# Editing an antibody Fv against a DUF6036 domain-containing protein

The antibody covers a surface of a bacterial DUF6036 domain-containing protein where helices, strands and loops meet, placing charged side chains beside hydrophobic ones. All structures here are modeled, and every effect on binding is a prediction rather than a measurement.

Target: MNRDFSELLRAFNDHKVDYLVVGAHALAAHGHVRATKDLDVWIRPEIENARRTLQALESYGAPLHDLTEKDLAVPGTVFQIGIPPLRIVILTRIDGVEFAVAWQDRLHTNFGNESAWVISLKHLIANKKASGRPQDLVDVQTIEDGLS

Starting design: VH: EVQLQESGPSLVKPSQTLSLTCSVTGDSITDGPWSWIRKFPGNKLEYMGYIGYDGSTKYHPSLKSRISITRDTSKNQHYLQLSSVTTEDTATYYCANTRQGYWGEGTLVTVSA VL: DIVLTQSPATLSVTPGDSVSLSCRASQSVYIFLHWYQQKSHESPRLLIKYAKMLESGIPSRFSGSGSGTDFTLSINSVETEDFGMYFCQQSEDSLNTFGGGTKLEIK

Predicted structure:
């Protein structure tokens, strides 16, 4: 596990941020490992959670530039930290699933020495089908075939 | 390592309330749905209900009037209460997190006059 | 309730035989069908999750197939430790349900 990714997750946990790991690291948590350069973290788009997220990002040492609580409180914001292979992407929306619905089915798992909240497999599949990019559809097929 | 352990009486009289405790170690009970499942003589399994991460509950409709699942997060425990029991409630009772495949050892409860 | 019907109820075999156990759902559960083994006086052990994915530590002689409503657990070359009860479980509905079980017993 990338150490910078574990440190970000620790900061989110310490500040009680409501978040879900999504994307390829979520796929790996469900037993379907593939190469990726990003950690994708989906946060609850809500003002109190946005405040806690900013506090966590400051504690982590991320350059915030002009990022505001309001930006993180509305669906549709994408905020990036760093560059590959250490890029972290903070999202307030993903296709096909609402945060409140996905949150009810969240999974607790380990990412290196840190624990994390991960999107359920059901909602990860719904997201990938809704996004519909070639890699997303390959990922769905891998899941359906039971390949690891 | 996550471990689940059921505790409570092994014998309950008809019309009484069956009360069981599930003690969880290695994970917080606020992290997932925690359920009660029972196995009847004859090996039939029944999913009785669960308590979710936010303390909300959902119960099998056939038990809805008699079942209560609660928790004490400070003790990392969740509880089953089943009121007005009959001999048909004789079963081995498991606490579980079926999403992660965690099961307790099970405890046999006999309902007998 | 989503009803899971397992067949046969009992399957008598000799060690070394290969067998298939059936689970049929009353409505589609997509891939959210799981297989458990339960031996006498033990708690259920997860074998296969999401129809086809072998759980860590389970021997490769176990495999799962199917999706939607029809699912199969296969055991290639049954070993003596494999005798016991086998259950399917669906998780498409948050109130899970279980099949009635198949008893795998020595002939």
């Amino acid at each position: 596990m990338n150490r910078d990714f574990s440190e970000l997750l620790r900061a989110f946990n310490d500040h009680k941020v409501d978040y879900l790991v999504v994307g390829a690291h979520a796929l790996a948590a469900h037993g379907h490992v593939r190469a990726t350069k990003d950690l994708d973290v989906w946060i609850r788009p809500e003002i109190e959670n946005a405040r806690r997220t900013l506090q966590a990002l400051e504690s982590y040492g991320a350059p915030l530039h002009d990022l505001t609580e309001k930006d993180l409180a509305v669906p549709g914001t994408v905020f990036q930290i760093g560059i590959p292979p250490l890029r972290i992407v903070i999202l307030t929306r993903i296709d096909g699933v609402e945060f409140a619905v996905a949150w009810q089915d969240r999974l607790h798992t380990n990412f290196g020495n840190e624990s994390a909240w991960v999107i359920s497999l059901k909602h990860l599949i719904a997201n990938k089908k809704a996004s519909g990019r070639p890699q997303d559809l390959v990922d769905v097929q891998t899941i359906e075939d039971g390949l690891s | 390592e996550v471990q689940l352990q059921e505790s409570g009486p092994s014998l309950v009289k008809p019309s009484q309330t069956l009360s069981l405790t599930c003690s969880v170690t290695g994970d917080s009970i606020t992290d997932g749905p925690w359920s009660w499942i029972r196995k009847f003589p004859g090996n039939k399994l029944e999913y009785m209900g669960y308590i979710g991460y936010d303390g909300s509950t959902k119960y099998h409709p056939s038990l809805k009037s008699r079942i209560s699942i609660t928790r004490d997060t400070s003790k990392n425990q969740h509880y089953l209460q089943l009121s007005s029991v009959t001999t048909e409630d004789t079963a081995t009772y498991y606490c579980a997190n079926t999403r992660q495949g965690y099961w307790g050892e099970g405890t046999l409860v006999t309902v007998s006059a | 309730d989503i009803v899971l019907t397992q067949s046969p109820a009992t399957l008598s075999v000799t060690p070394g035989d290969s067998v298939s156990l059936s689970c049929r759902a009353s409505q589609s559960v997509y891939i959210f069908l799981h297989w458990y083994q339960q031996k006498s006086h033990e708690s259920p052990r997860l074998l296969i999750k999401y129809a086809k994915m072998l759980e860590s530590g389970i021997p490769s002689r176990f495999s799962g197939s199917g999706s939607g409503t029809d699912f199969t657990l296969s055991i290639n070359s049954v070993e003596t430790e494999d005798f016991g009860m086998y259950f399917c479980q669906q998780s498409e509905d948050s109130l899970n349900t279980f099949g009635g079980g198949t008893k795998l017993e020595i002939k």

Numbering is sequential along each chain. Initially, the heavy chain meets target D105, R106 and H108, while the light chain covers target G31, H32 and helical residues from L121 to D145. Each step modifies the best design so far.

## Step 1: heavy-chain Y53Q and R99N

With heavy-chain Y53Q and R99N, predicted affinity is far lower than at the start. Beforehand, Y53 in CDR-H2 rests against target R106, and R99 in CDR-H3 hydrogen-bonds to the target D105 backbone. The variant cannot be placed reliably, so its contacts are unknown.

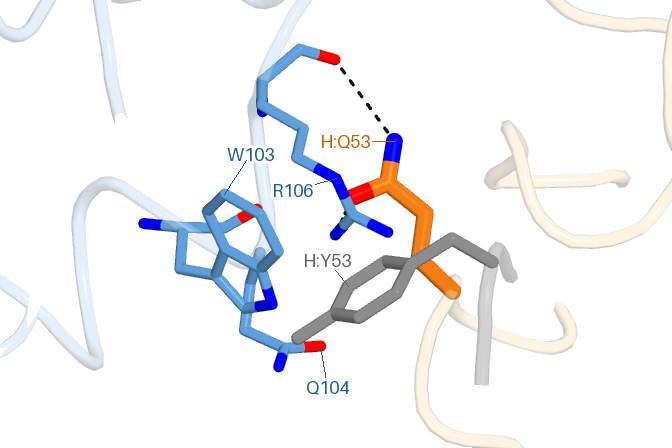
Heavy-chain Y53Q near target W103, Q104 and R106, with the old side chain gray, the new one orange and target residues blue. Here and below, any dashes link polar atoms that lie close in one sampled model; the text counts only contacts that most of the models share.

## Step 2: heavy-chain R99P and light-chain S94T

Heavy-chain R99P with light-chain S94T is predicted to diminish binding sharply. Proline cannot donate arginine's hydrogen bond to target D105, while S94 in CDR-L3 has no lasting contact to lose. Without a dependable model of the complex, the cause stays open.

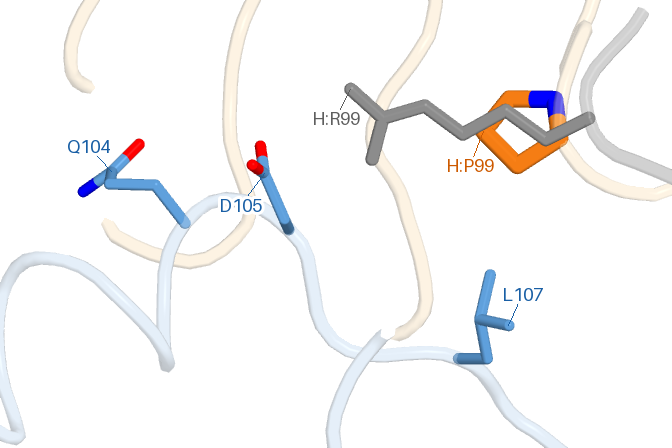
Heavy-chain R99P beside target Q104, D105 and L107.

## Step 3: heavy-chain Y53L, light-chain Y30R and F32I

Predicted binding is much weaker with heavy-chain Y53L and light-chain Y30R and F32I. The replaced rings lie against target R106, I125 and E144, and K122, respectively, and Y30 also hydrogen-bonds to E144. Losing so much aromatic surface may be responsible, although the new arrangement is uncertain.

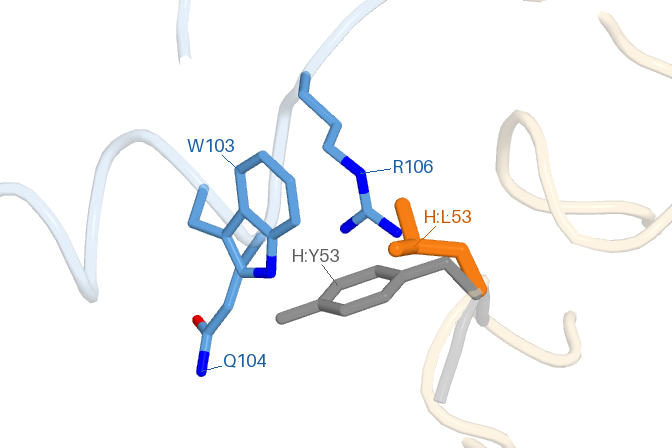
Heavy-chain Y53L overlaid on the earlier pose, near target W103, Q104 and R106.

## Step 4: light-chain K52R and M53N

Light-chain K52R and M53N are expected to reduce affinity greatly. In CDR-L2, K52 hydrogen-bonds to the target E144 backbone and touches D145, while M53 covers target G31 and H32. A bulkier charged group and a shorter, polar side chain may fit poorly, but no reliable structure emerges.

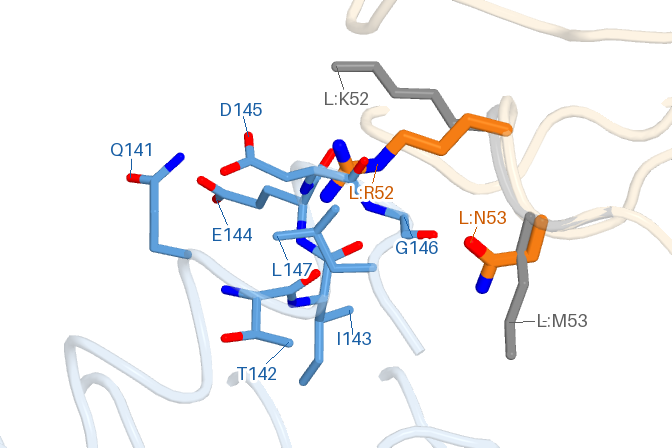
Light-chain K52R and M53N overlaid on the earlier pose, along target Q141 to L147.

## Step 5: light-chain Y50F and K52R

Light-chain Y50F and K52R give far lower predicted affinity. Y50 in CDR-L2 sits against target L121, and phenylalanine removes only its hydroxyl. The new contacts are unresolved. K52R, shared with the previous step, is a suspect but is not tested alone.

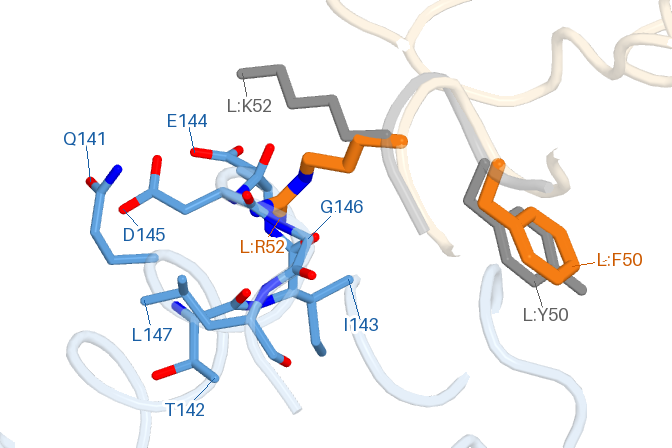
Light-chain K52R and Y50F overlaid on the earlier pose, along target Q141 to L147.

## Step 6: heavy-chain D31N and light-chain Y50H

Heavy-chain D31N with light-chain Y50H is predicted to boost binding, giving a new best design so far. N31 in CDR-H1 keeps the hydrogen bond and packing with target H108 and adds contact with W117. H50 still meets target L121. A neutral amide may suit the aromatic neighbors better than a carboxylate, though either edit could supply the gain.

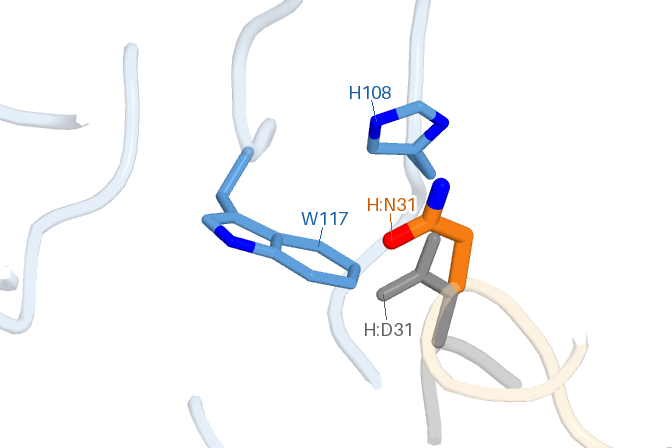
Heavy-chain D31N beside target H108 and W117.

## Step 7: heavy-chain R99N and light-chain H50Y

After heavy-chain R99N and the light-chain reversal H50Y, predicted binding is much weaker. The shorter N99 loses arginine's hydrogen bonds to the target D105 and R106 backbones. Y50 touches target L121 just as histidine does, so contacts do not explain any cost of the reversal.

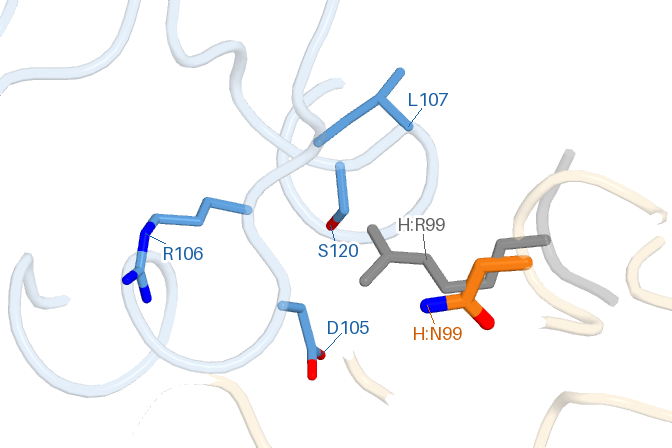
Heavy-chain R99N near target D105, R106, L107 and S120.

## Step 8: heavy-chain Y53N, light-chain Y30L and K52L

Heavy-chain Y53N with light-chain Y30L and K52L is expected to reduce affinity severely. By now, Y53 contacts target R106 and W117 and hydrogen-bonds to the R106 backbone. Asparagine offers less packing surface, and neither leucine side chain can hydrogen-bond to target E144. These are plausible costs, though the variant's placement is uncertain.

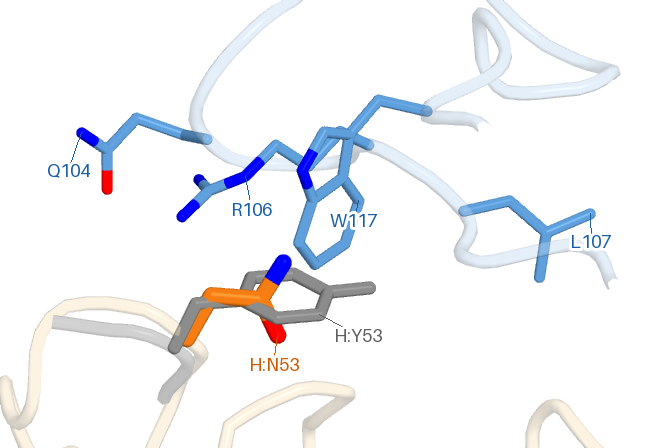
Heavy-chain Y53N overlaid on the earlier pose, near target R106 and W117.

## Step 9: heavy-chain G32Q and light-chain S94K

Predicted affinity is higher with heavy-chain G32Q and light-chain S94K, and both are carried forward. Neither original residue holds a steady contact. K94 now forms a salt bridge with target D105, whereas Q32 only grazes target H108, and heavy-chain N31 loses its hydrogen bond there. The new charge pair is the likelier explanation, though it is not isolated.

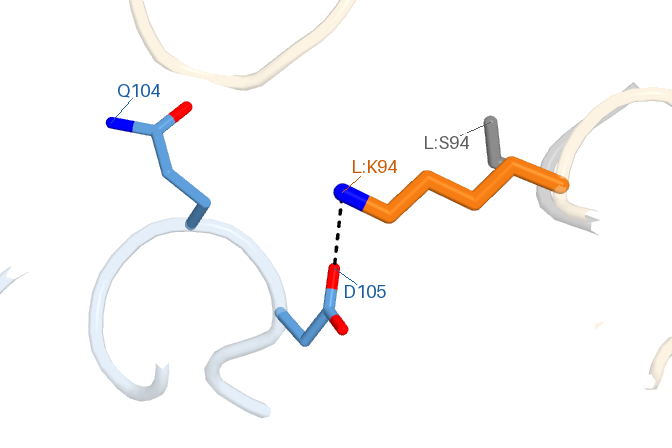
Light-chain S94K beside target Q104 and D105.

## Step 10: heavy-chain T30S and R99P

Heavy-chain T30S and R99P leave predicted affinity essentially unchanged and are not kept. Serine brushes target W117 as threonine does, while proline gives up the backbone hydrogen bonds to target D105 and R106. Those bonds appear dispensable here, perhaps because light-chain K94, absent in step 2, now holds D105.

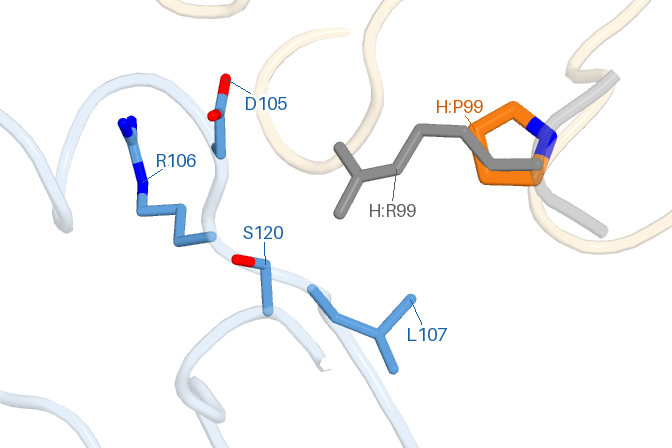
Heavy-chain R99P near target D105, R106, L107 and S120.

## Step 11: heavy-chain D27S and light-chain Y30F

Heavy-chain D27S and light-chain Y30F are predicted to diminish binding greatly. F30 in CDR-L1 still lies against target I125 and E144 but lacks the hydroxyl that bonds to E144, probably the larger loss. S27 drops a marginal contact with target H108. Light-chain M53 gains contact with target G146, which does not compensate.

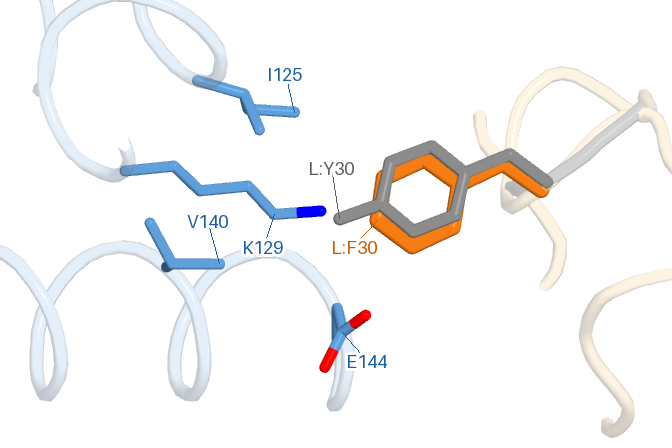
Light-chain Y30F among target I125, K129, V140 and E144.

## Step 12: heavy-chain D27Y and light-chain Y30G

With heavy-chain D27Y and light-chain Y30G, predicted binding is weaker. Y27 turns a faint contact with target H108 into packing and hydrogen bonds, and light-chain F32 gains contact with target L121. Glycine, however, abandons target I125 and E144, which seems to outweigh those additions.

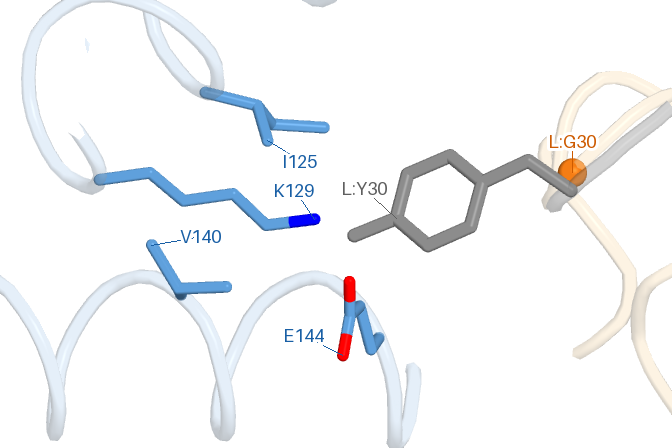
Light-chain Y30G among target I125, K129, V140 and E144.

## Step 13: light-chain K52P and K94R

Light-chain K52P and K94R lower predicted affinity. P52 keeps contact with target D145 and adds G146, while R94 retains the salt bridge to target D105 and adds a hydrogen bond to Q104. However, light-chain I31 loses contact with target E144, suggesting that proline may disturb the neighboring loop.

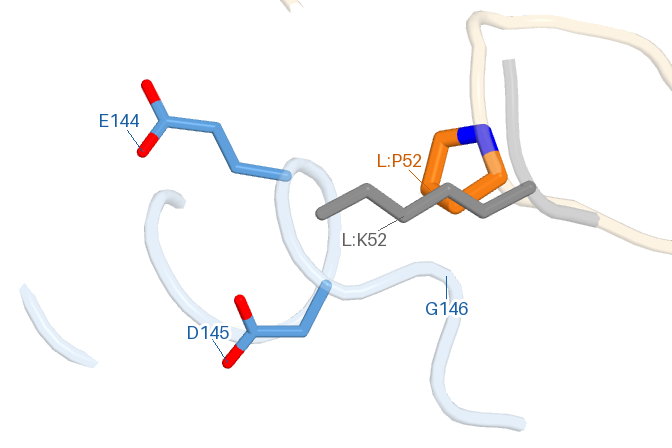
Light-chain K52P beside target E144, D145 and G146.

## Step 14: light-chain Y30T and F32M

Predicted binding is far weaker after light-chain Y30T and F32M. Threonine appears too short to reach target I125 and E144. M32 still touches target K122, but light-chain E92 loses its backbone hydrogen bond to that lysine, so both edits may contribute.

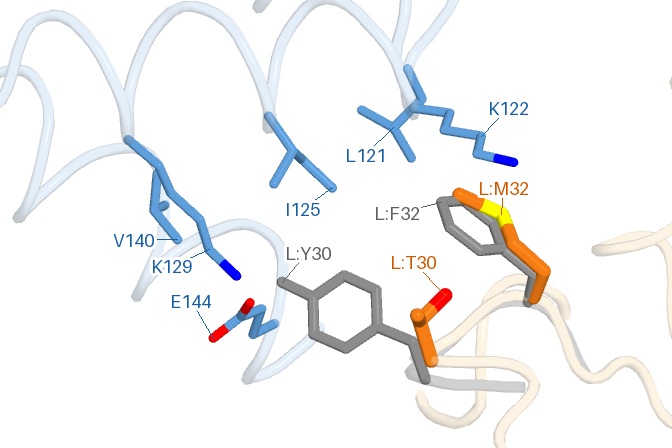
Light-chain Y30T and F32M near target L121, K122, I125 and E144.

## Step 15: light-chain F32S, M53T and E92W

Light-chain F32S, M53T and E92W are expected to reduce affinity sharply. They remove the ring and negative charge that engage target K122 and shorten the side chain against target G31 and H32. Any of these could matter, and no trustworthy structure separates them.

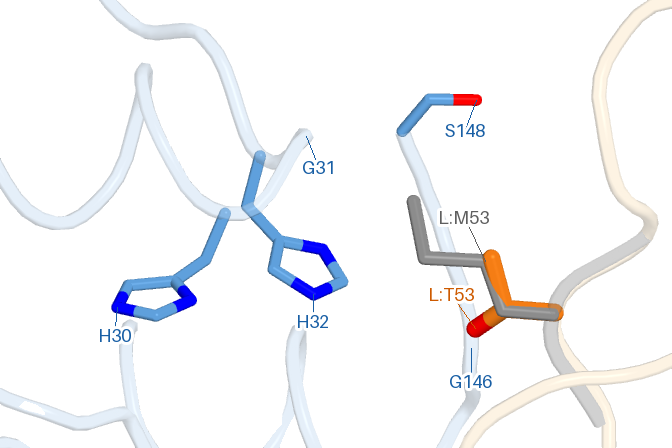
Light-chain M53T overlaid on the earlier pose, near target H30, G31, H32 and G146.

## Step 16: light-chain Y30F and K52Q

Light-chain Y30F with K52Q makes predicted affinity much lower. F30 again preserves packing but loses the hydrogen bond to target E144. Q52 stays against target D145 and bonds to the E144 backbone without rescuing the design. Together with step 11, this points to the tyrosine hydroxyl.

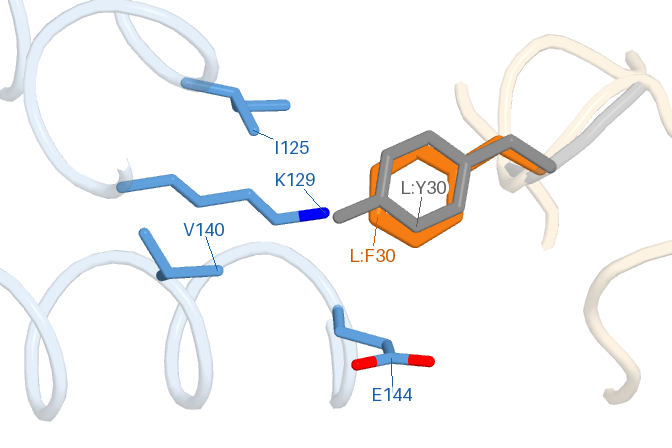
Light-chain Y30F beside target I125, K129, V140 and E144.

## Step 17: heavy-chain Y53L and R99Q, light-chain E92D

Heavy-chain Y53L and R99Q with light-chain E92D are expected to enhance affinity, and all are kept. L53 preserves packing against target R106 and W117 without tyrosine's hydrogen bond, and Q99 releases the target D105 and R106 backbones. The shorter D92 keeps both its salt bridge and its backbone hydrogen bond to target K122. No new contact explains the gain.

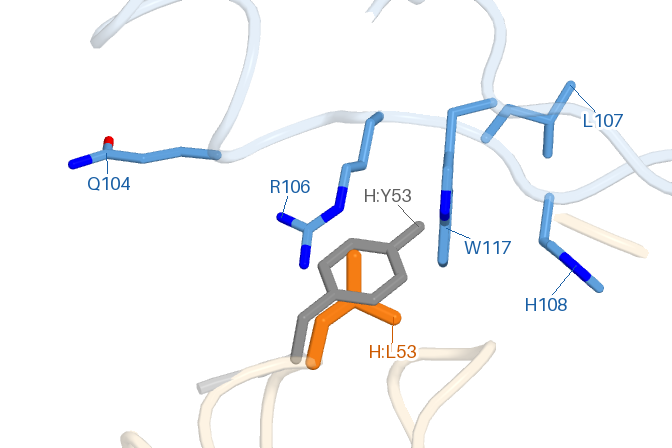
Heavy-chain Y53L near target R106, L107, H108 and W117.

## The resulting design

The best design overall comes from step 17, with predicted binding far stronger than at the start. It carries heavy-chain D31N, G32Q, Y53L and R99Q, and light-chain Y50H, E92D and S94K.

Final design: VH: EVQLQESGPSLVKPSQTLSLTCSVTGDSITNQPWSWIRKFPGNKLEYMGYIGLDGSTKYHPSLKSRISITRDTSKNQHYLQLSSVTTEDTATYYCANTQQGYWGEGTLVTVSA VL: DIVLTQSPATLSVTPGDSVSLSCRASQSVYIFLHWYQQKSHESPRLLIKHAKMLESGIPSRFSGSGSGTDFTLSINSVETEDFGMYFCQQSDDKLNTFGGGTKLEIK

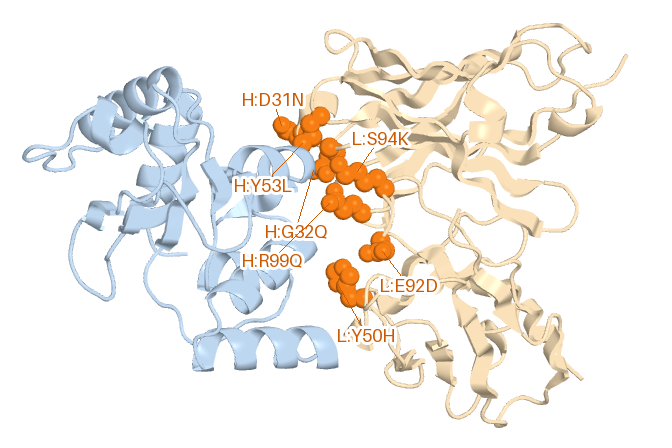
The final complex, with the target pale blue, the binder pale orange and side chains that differ from the start as orange spheres.

## What this target wants from a binder

The predictions favor an interface carried mainly by the light chain, although grouped edits make each preference an inference. The clearest is light-chain Y30, whose ring covers target I125 and whose hydroxyl bonds to E144. Complementary charges also appear useful: light-chain K94 opposite target D105, and an acidic light-chain residue 92 opposite target K122, with light-chain F32 alongside. Light-chain H50, K52 and M53 cover target L121, the E144 and D145 patch, and the G31 and H32 loop, respectively.

On the heavy chain, the favored design places neutral N31 against target H108 and W117, and hydrophobic L53 against target R106 and W117. Heavy-chain R99 appears replaceable once light-chain K94 is present.

The predictions argue against replacing light-chain Y30, F32, K52 or M53. Every variant that does so has lower predicted affinity, even with edits as conservative as Y30F or K52R.